The nanobody covered a patch of strands and loops on an SH3b domain-containing protein. The strands offered a mix of nonpolar and charged side chains, bordered by an acidic loop near the start of the chain and a stretch near its end.

Target sequence: MVLGTPVVADADTIRTYPVAPGVRLNVRSGPGTTYGIVRVLPEGARVPIFCQTTGTTVTGPYGTSKIWDNIDNGEYVSDAYVYTGSDGNVASPCG

Starting nanobody: DVQLVESGGGLVQPGGSLRLSCAASESFYRLQFEAWYRQGPGEQRELVAVILKSGTTKYADSVKGRFTISRDNAKNMVYLLMSNLRPEDTAVYYCNRLGLGPWGQGTQVTVSS

Every structure and every verdict on binding here came from computation, with nothing measured. Residues are numbered sequentially along each chain, not by an antibody scheme. All edits were to the nanobody, and each round was compared with the parent, meaning the best design up to that point.

## Round 1: L31F+K53G

Leu31 in CDR1 rested against the target's Asn73, and Lys53 in CDR2 grazed its Gly95. The pair was predicted to weaken binding greatly. The variant could not be placed reliably on the target. A bulkier ring may have crowded Asn73, or glycine may have loosened CDR2.

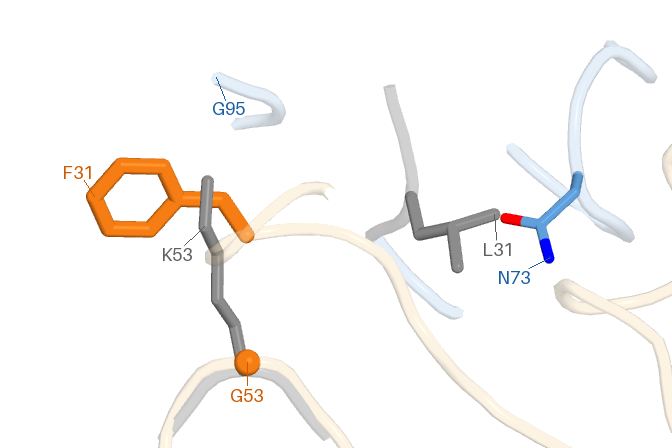
L31F+K53G laid onto the parent's pose near the target's Asn73 and Gly95, with old side chains gray, new ones orange and target residues blue. Only one of the repeated predictions is pictured each time, with dashes for its possible hydrogen bonds; some don't hold up in repeat predictions, and the text doesn't count them.

## Round 2: T57I

Thr57 in CDR2 only brushed the target's Asp12. With isoleucine there, the design came out far behind in the prediction. Its docking was uncertain, and such a faint original contact does not explain so large a loss.

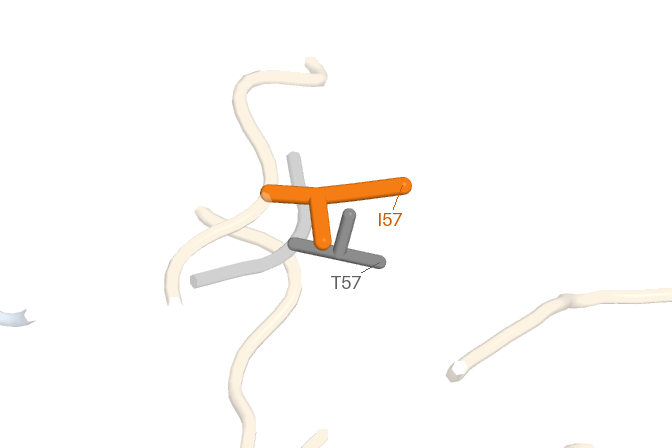
Close-up of T57I, with no target residue near enough to draw.

## Round 3: T57G

The same threonine, at the fringe of the target's Asp12, became glycine. This variant was less likely to bind, by the model, and again had no dependable placement. Since both a larger and a smaller residue lost, threonine's polar, branched side chain may have supported the local shape of CDR2.

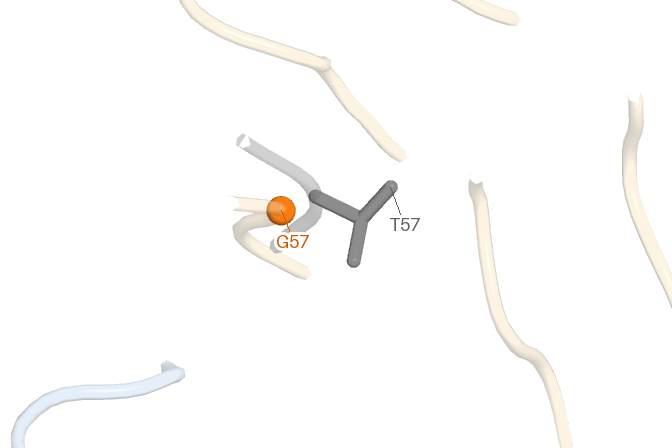
Close-up of T57G, with no target residue within drawing range.

## Round 4: V50I+K58G

In CDR2, Val50 lay against the target's Ile14 and Phe50. Lys58 hydrogen-bonded to the backbone of the target's Ala11 and ran along Asp12 and Ile14. The edits were predicted to destabilize the complex severely. No trustworthy arrangement emerged. Removing a long, positive side chain from an acidic loop was a plausible cost, though the extra bulk at position 50 could also have hurt.

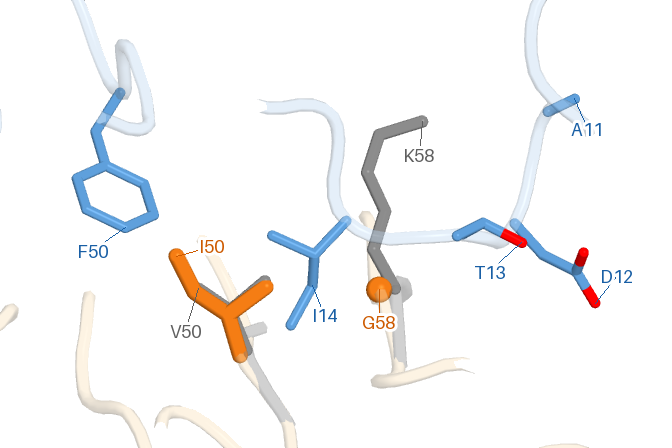
V50I+K58G superimposed on the parent's pose, with the target's Ala11, Asp12, Thr13, Ile14 and Phe50.

## Round 5: Q32Y+R97K

Gln32 in CDR1 sat against the target's Cys51 and Cys94, while Arg97 in CDR3 lightly touched its Asn73. The variant came out behind in the prediction. Its position was unresolved, so I can only suggest that a rigid ring suited the cysteines less well than flexible glutamine, without clearing R97K.

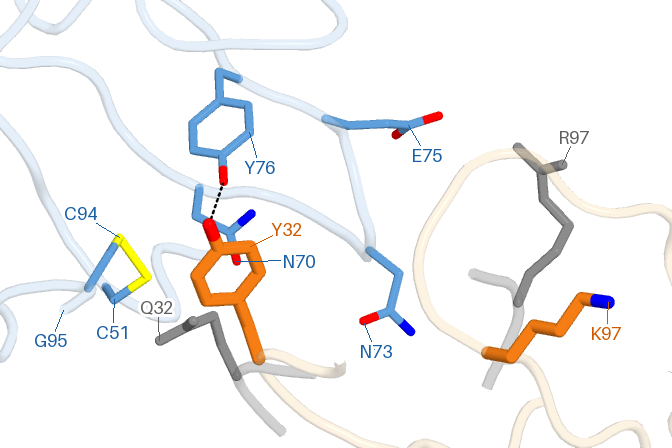
Q32Y+R97K among the target's Cys51, Asn70, Asn73, Glu75, Tyr76, Cys94 and Gly95.

## Round 6: L52R

Leu52 in CDR2 skimmed the target's Phe50. Arginine there was predicted to weaken binding. The model found no convincing fit, perhaps because a long, charged side chain suited this nonpolar spot poorly.

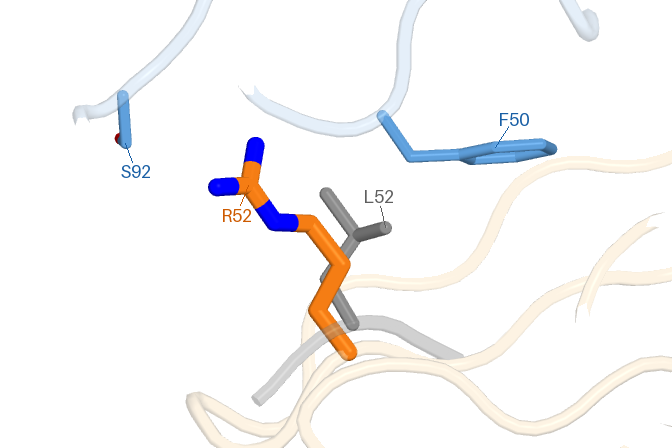
L52R overlaid on the parent's pose beside the target's Phe50 and Ser92.

## Round 7: N96L+R97N

Asn96 and Arg97, at the start of CDR3, both made only glancing contact with the target's Asn73. Replacing them left the design much less likely to bind, by the model. The docking became unreliable. The old contacts explain little, although these residues may have helped shape the short loop.

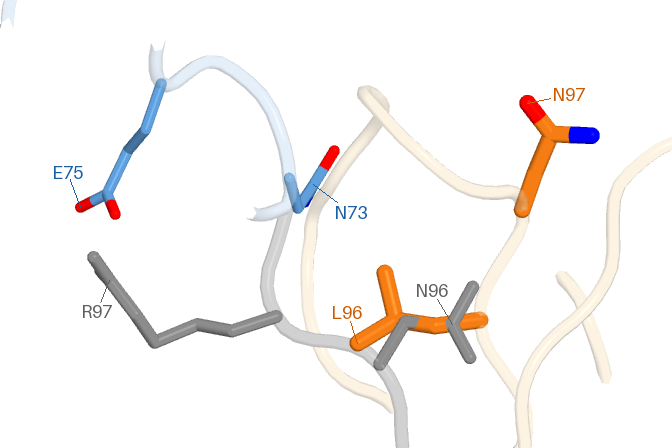
N96L+R97N near the target's Asn73 and Glu75.

## Round 8: L52R+L98I

Leu52 bordered the target's Phe50, and Leu98 in CDR3 just reached its Asn73. This combination fell far behind in the prediction and could not be positioned with confidence. It fared worse than L52R alone on the same parent, suggesting that isoleucine, which branches close to the backbone, added a cost at position 98.

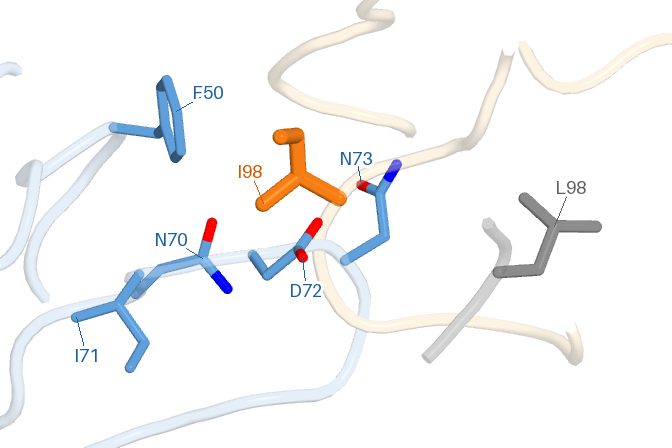
L98I laid onto the parent's pose, with the target's Phe50, Asn70, Ile71, Asp72 and Asn73.

## Round 9: F33R+G99L+L100R

Phe33 in CDR1 covered the target's Phe50, Asp72 and Asn73. In CDR3, Gly99 shared a backbone hydrogen bond with that same Asn73, and Leu100 leaned on the target's Val38. Together the edits were predicted to stabilize the complex, and this became the parent.

Arg33 kept the contact with the target's Phe50, formed a salt bridge with Asp72 and made a backbone hydrogen bond to Asn73. Leu99 settled against the target's Asn73, while Arg100 grazed Val38, Asn73 and Glu75. Arginine's nonpolar stem and charged tip plausibly suited a ring next to an acid, but no edit was isolated.

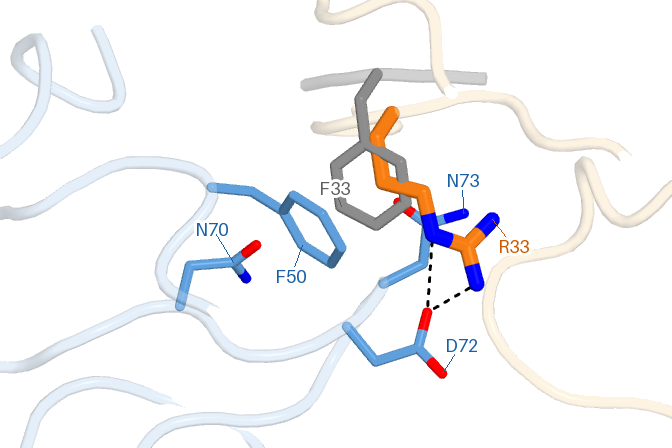
F33R with the target's Phe50, Asn70, Asp72 and Asn73.

## Round 10: Y59L+L98I

Tyr59 in CDR2 paired backbone to backbone with the target's Asp12 and Ile14, and the backbone of Leu98 now hydrogen-bonded to its Asn73. The variant was less likely to bind, by the model. Leu59 preserved the pairing, but Ile98 made no lasting contact, and framework Lys64 no longer lay against the target's Asp12. This fitted the earlier hint against isoleucine at 98, though Y59L may have contributed.

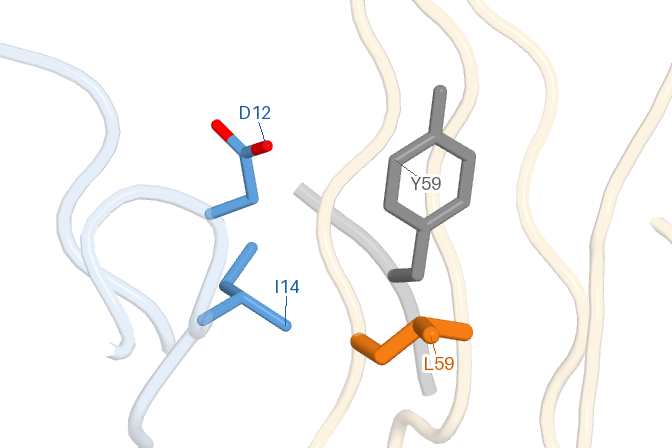
Y59L beside the target's Asp12 and Ile14.

## Round 11: Y29S+L31T

In CDR1, Tyr29 had no consistent contact with the target, and Leu31 rested on its Asn73. The pair came out ahead in the prediction and was carried forward.

Ser29 stayed clear of the target, and Thr31 still met its Asn73. In CDR3, Leu98 gained contact with the target's Asp72 and Glu75, and Leu99 made a backbone hydrogen bond to Asp72. The nanobody's Val50 lost touch with the target's Ile14. Smaller CDR1 side chains may have let CDR3 seat differently.

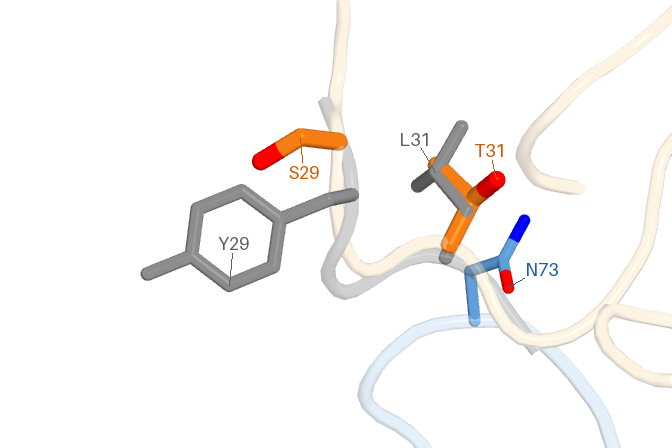
Y29S+L31T with the target's Asn73.

## Round 12: L98Y

Leu98 now lay against the target's acidic Asp72 and Glu75. Tyrosine there was predicted to strengthen binding, making this the new parent. Tyr98 rested on the target's Asn73 instead, and the nanobody's Gln32 gained contact with the target's Cys94. This edit stood alone, so it earned the credit. A flat ring with a hydroxyl probably suited this polar ridge better than an aliphatic side chain.

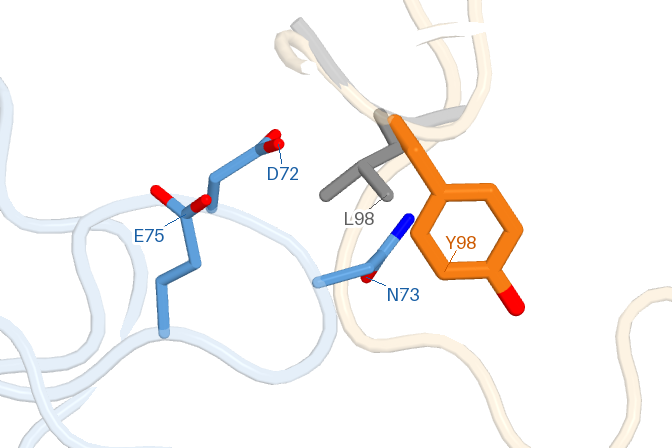
L98Y next to the target's Asp72, Asn73 and Glu75.

## Round 13: L52F+Y59R+R97K

Leu52 sat on the target's Phe50, Tyr59 paired with the backbone of its Asp12 and Ile14, and Arg97 made a backbone hydrogen bond to its Asn73. The trio was predicted to destabilize the complex greatly. No credible docking remained to show which edit mattered. Even contacts made through the backbone can depend on side chains holding that backbone in place.

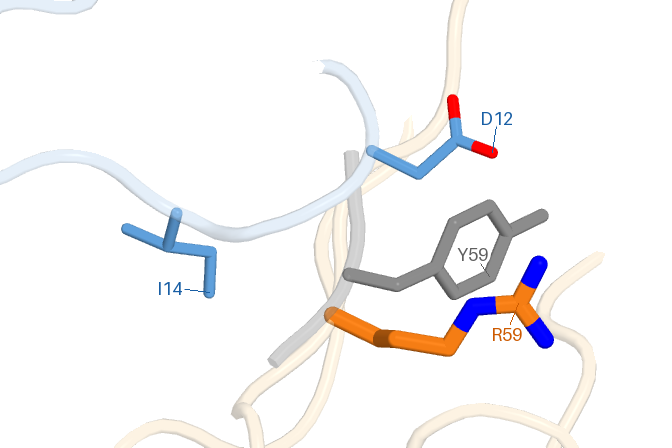
Y59R near the target's Asp12 and Ile14.

## Round 14: R33N+T57Y

Arg33 bridged the target's Phe50, Asp72 and Asn73, while Thr57 brushed its Asp12. The design became far less likely to bind, by the model.

Asn33 kept only the backbone hydrogen bond to the target's Asn73, and Tyr57 still just skimmed Asp12. Framework Tyr37 picked up a hydrogen bond to the target's Asp72, but Thr31 and Gln32 in CDR1 lost contacts. The missing salt bridge and ring contact probably hurt, although replacing Thr57 had already proved costly by itself.

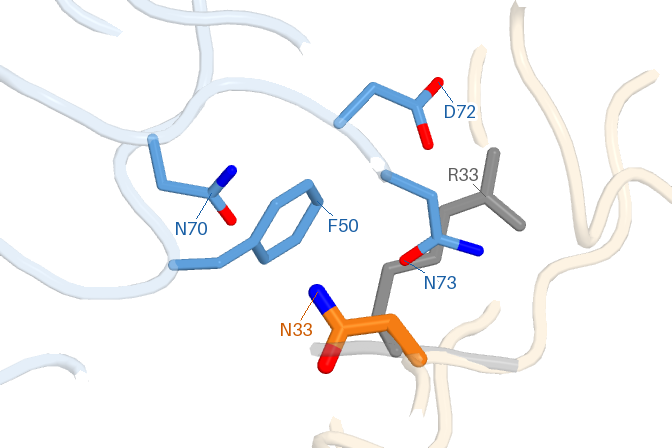
R33N with the target's Phe50, Asn70, Asp72 and Asn73.

## Round 15: V50I+R100V

The nanobody's Val50 touched the target's Phe50. Arg100 by now lay along the target's Val38 and Arg39 and formed a salt bridge with Glu75. The edits were predicted to weaken binding sharply. Ile50 kept its contact, whereas Val100 hardly reached the target's Glu75. Lost reach and charge at 100 seemed the likelier cause, but V50I had also appeared in an earlier large loss.

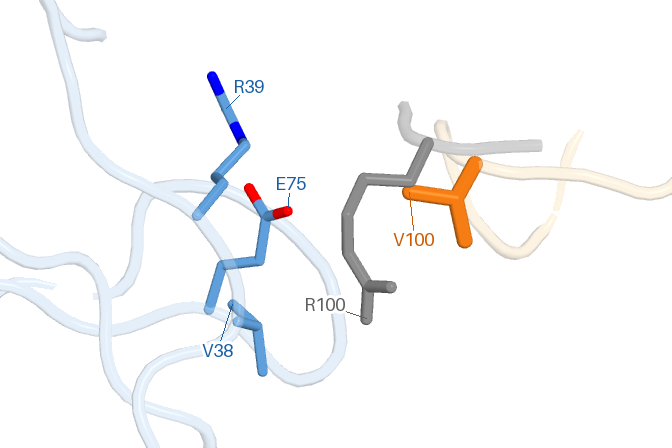
R100V beside the target's Val38, Arg39 and Glu75.

## Round 16: R30S+T56I

Neither Arg30 in CDR1 nor Thr56 in CDR2 touched the target consistently. The variant was more likely to bind, by the model, and took over as parent.

Ser30 made no steady contact, and Ile56 only grazed the target's Ser92. The nanobody's Gln32 moved its hydrogen bond from the backbone of the target's Cys94 to Gly95. Its Lys53 also met Gly95, and its Val50 regained the target's Ile14. Its Tyr59 and Asp61 lost hydrogen bonds to the target's Ile14 and Thr13, respectively. The benefit was probably indirect, perhaps a small shift toward the target's C-terminus.

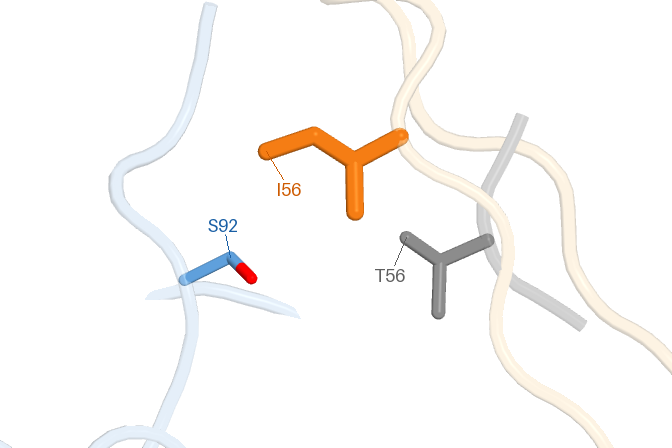
T56I near the target's Ser92.

## Round 17: T31I+R97G+L99D

Thr31 rested on the target's Asn73, to which Arg97 made a backbone hydrogen bond. Leu99 covered the target's Phe50 and Asp72, with a backbone hydrogen bond to the latter. The variant finished far behind in the prediction.

Ile31 held its contact, Gly97 came away, and Asp99 retained only the backbone bond. The nanobody's Gln32 and Lys53 also lost their hold on the target's C-terminus. An acid beside the target's Asp72 may have been repelled, and glycine may have loosened CDR3.

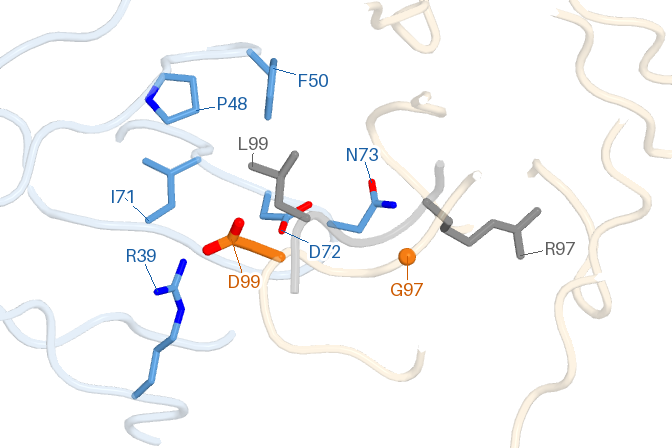
R97G+L99D with the target's Arg39, Pro48, Phe50, Ile71, Asp72 and Asn73.

## Round 18: Y59L+Y98A

Tyr59 made a backbone hydrogen bond to the target's Thr13, and Tyr98 lay on its Asn73. These edits were predicted to destabilize the complex substantially.

Leu59 paired with the backbone of the target's Asp12 and Ile14, while Ala98 scarcely reached Asp72 and Asn73. The nanobody's Gln32 left the target's Cys51, Cys94 and Gly95 for Asn73 and Gly74. Losing the ring at 98 plausibly unsettled that end of the interface, though Y59L was not tested alone.

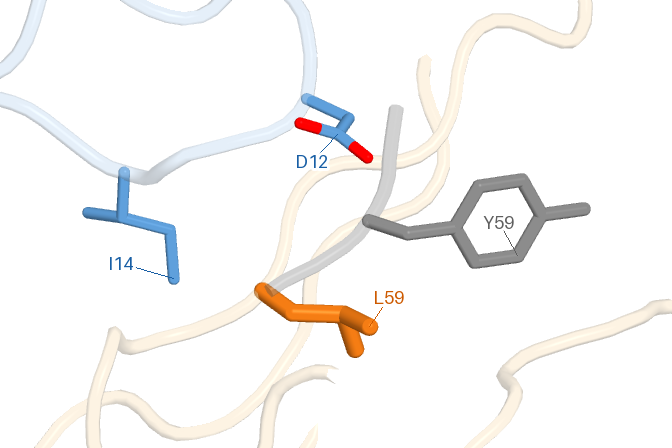
Y59L alongside the target's Asp12 and Ile14.

## Round 19: R33M+V50M+Y98L

Arg33 engaged the target's Phe50, Asp72 and Asn73, Val50 lay on its Ile14 and Phe50, and Tyr98 covered its Asn73. The combination was predicted to weaken binding by a wide margin.

Met33 kept the ring contact and backbone bond but could not form the salt bridge. Met50 touched the same residues as valine, and Leu98 only brushed the target's Asp72 and Asn73. The nanobody's Gln32 again left the target's cysteines and Gly95. Nonpolar contact alone apparently could not replace the charge at 33 and the ring at 98.

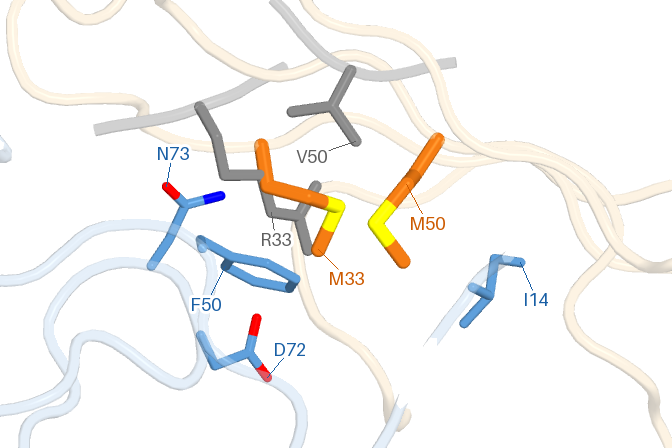
R33M+V50M with the target's Ile14, Phe50, Asp72 and Asn73.

## What the target wanted

The best design came from round 16 and carried Y29S+R30S+L31T+F33R+T56I+L98Y+G99L+L100R. It came out far ahead of the start in the prediction, with a confidently modelled interface.

Final nanobody: DVQLVESGGGLVQPGGSLRLSCAASESFSSTQREAWYRQGPGEQRELVAVILKSGITKYADSVKGRFTISRDNAKNMVYLLMSNLRPEDTAVYYCNRYLRGPWGQGTQVTVSS

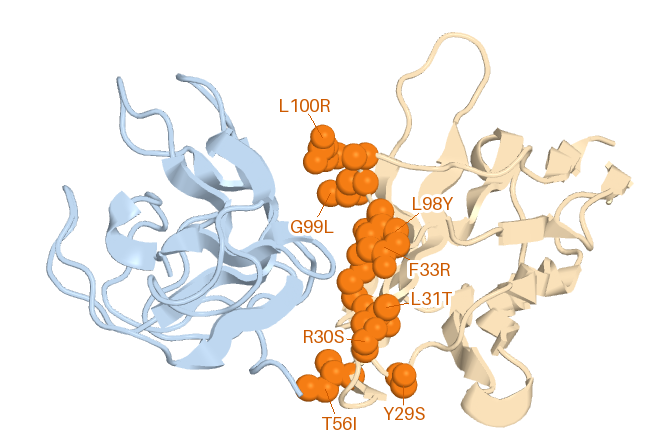
The whole final complex, with the target pale blue, the nanobody pale orange and side chains that differ from the start as orange spheres.

At the target's Phe50, Asp72 and Asn73, the predictions favored a long, positive side chain at nanobody position 33, nonpolar leucine at 99 and tyrosine at 98, with Thr31 and Arg97 alongside. Only the tyrosine was shown to help by itself. The nanobody's Leu47, Val50 and Leu52 covered the target's nonpolar Ile14 and Phe50, and its flexible, polar Gln32 reached the target's cysteines and C-terminus.

At the target's acidic loop, the favored design kept positive partners, with Lys58 meeting Asp10 and Lys64 meeting Asp12. Arg100 lay along the target's Arg39, though that pairing put like charges close together, as did the nanobody's Asp61 near the target's Asp12.

The predictions argued most directly against replacing Thr57 or putting arginine at 52. With less certainty, because the edits came in groups, they disfavored removing the charge at 33, 58 or 100, enlarging Val50, replacing Tyr59 or Arg97, putting an acid at 99, and giving up the ring at 98.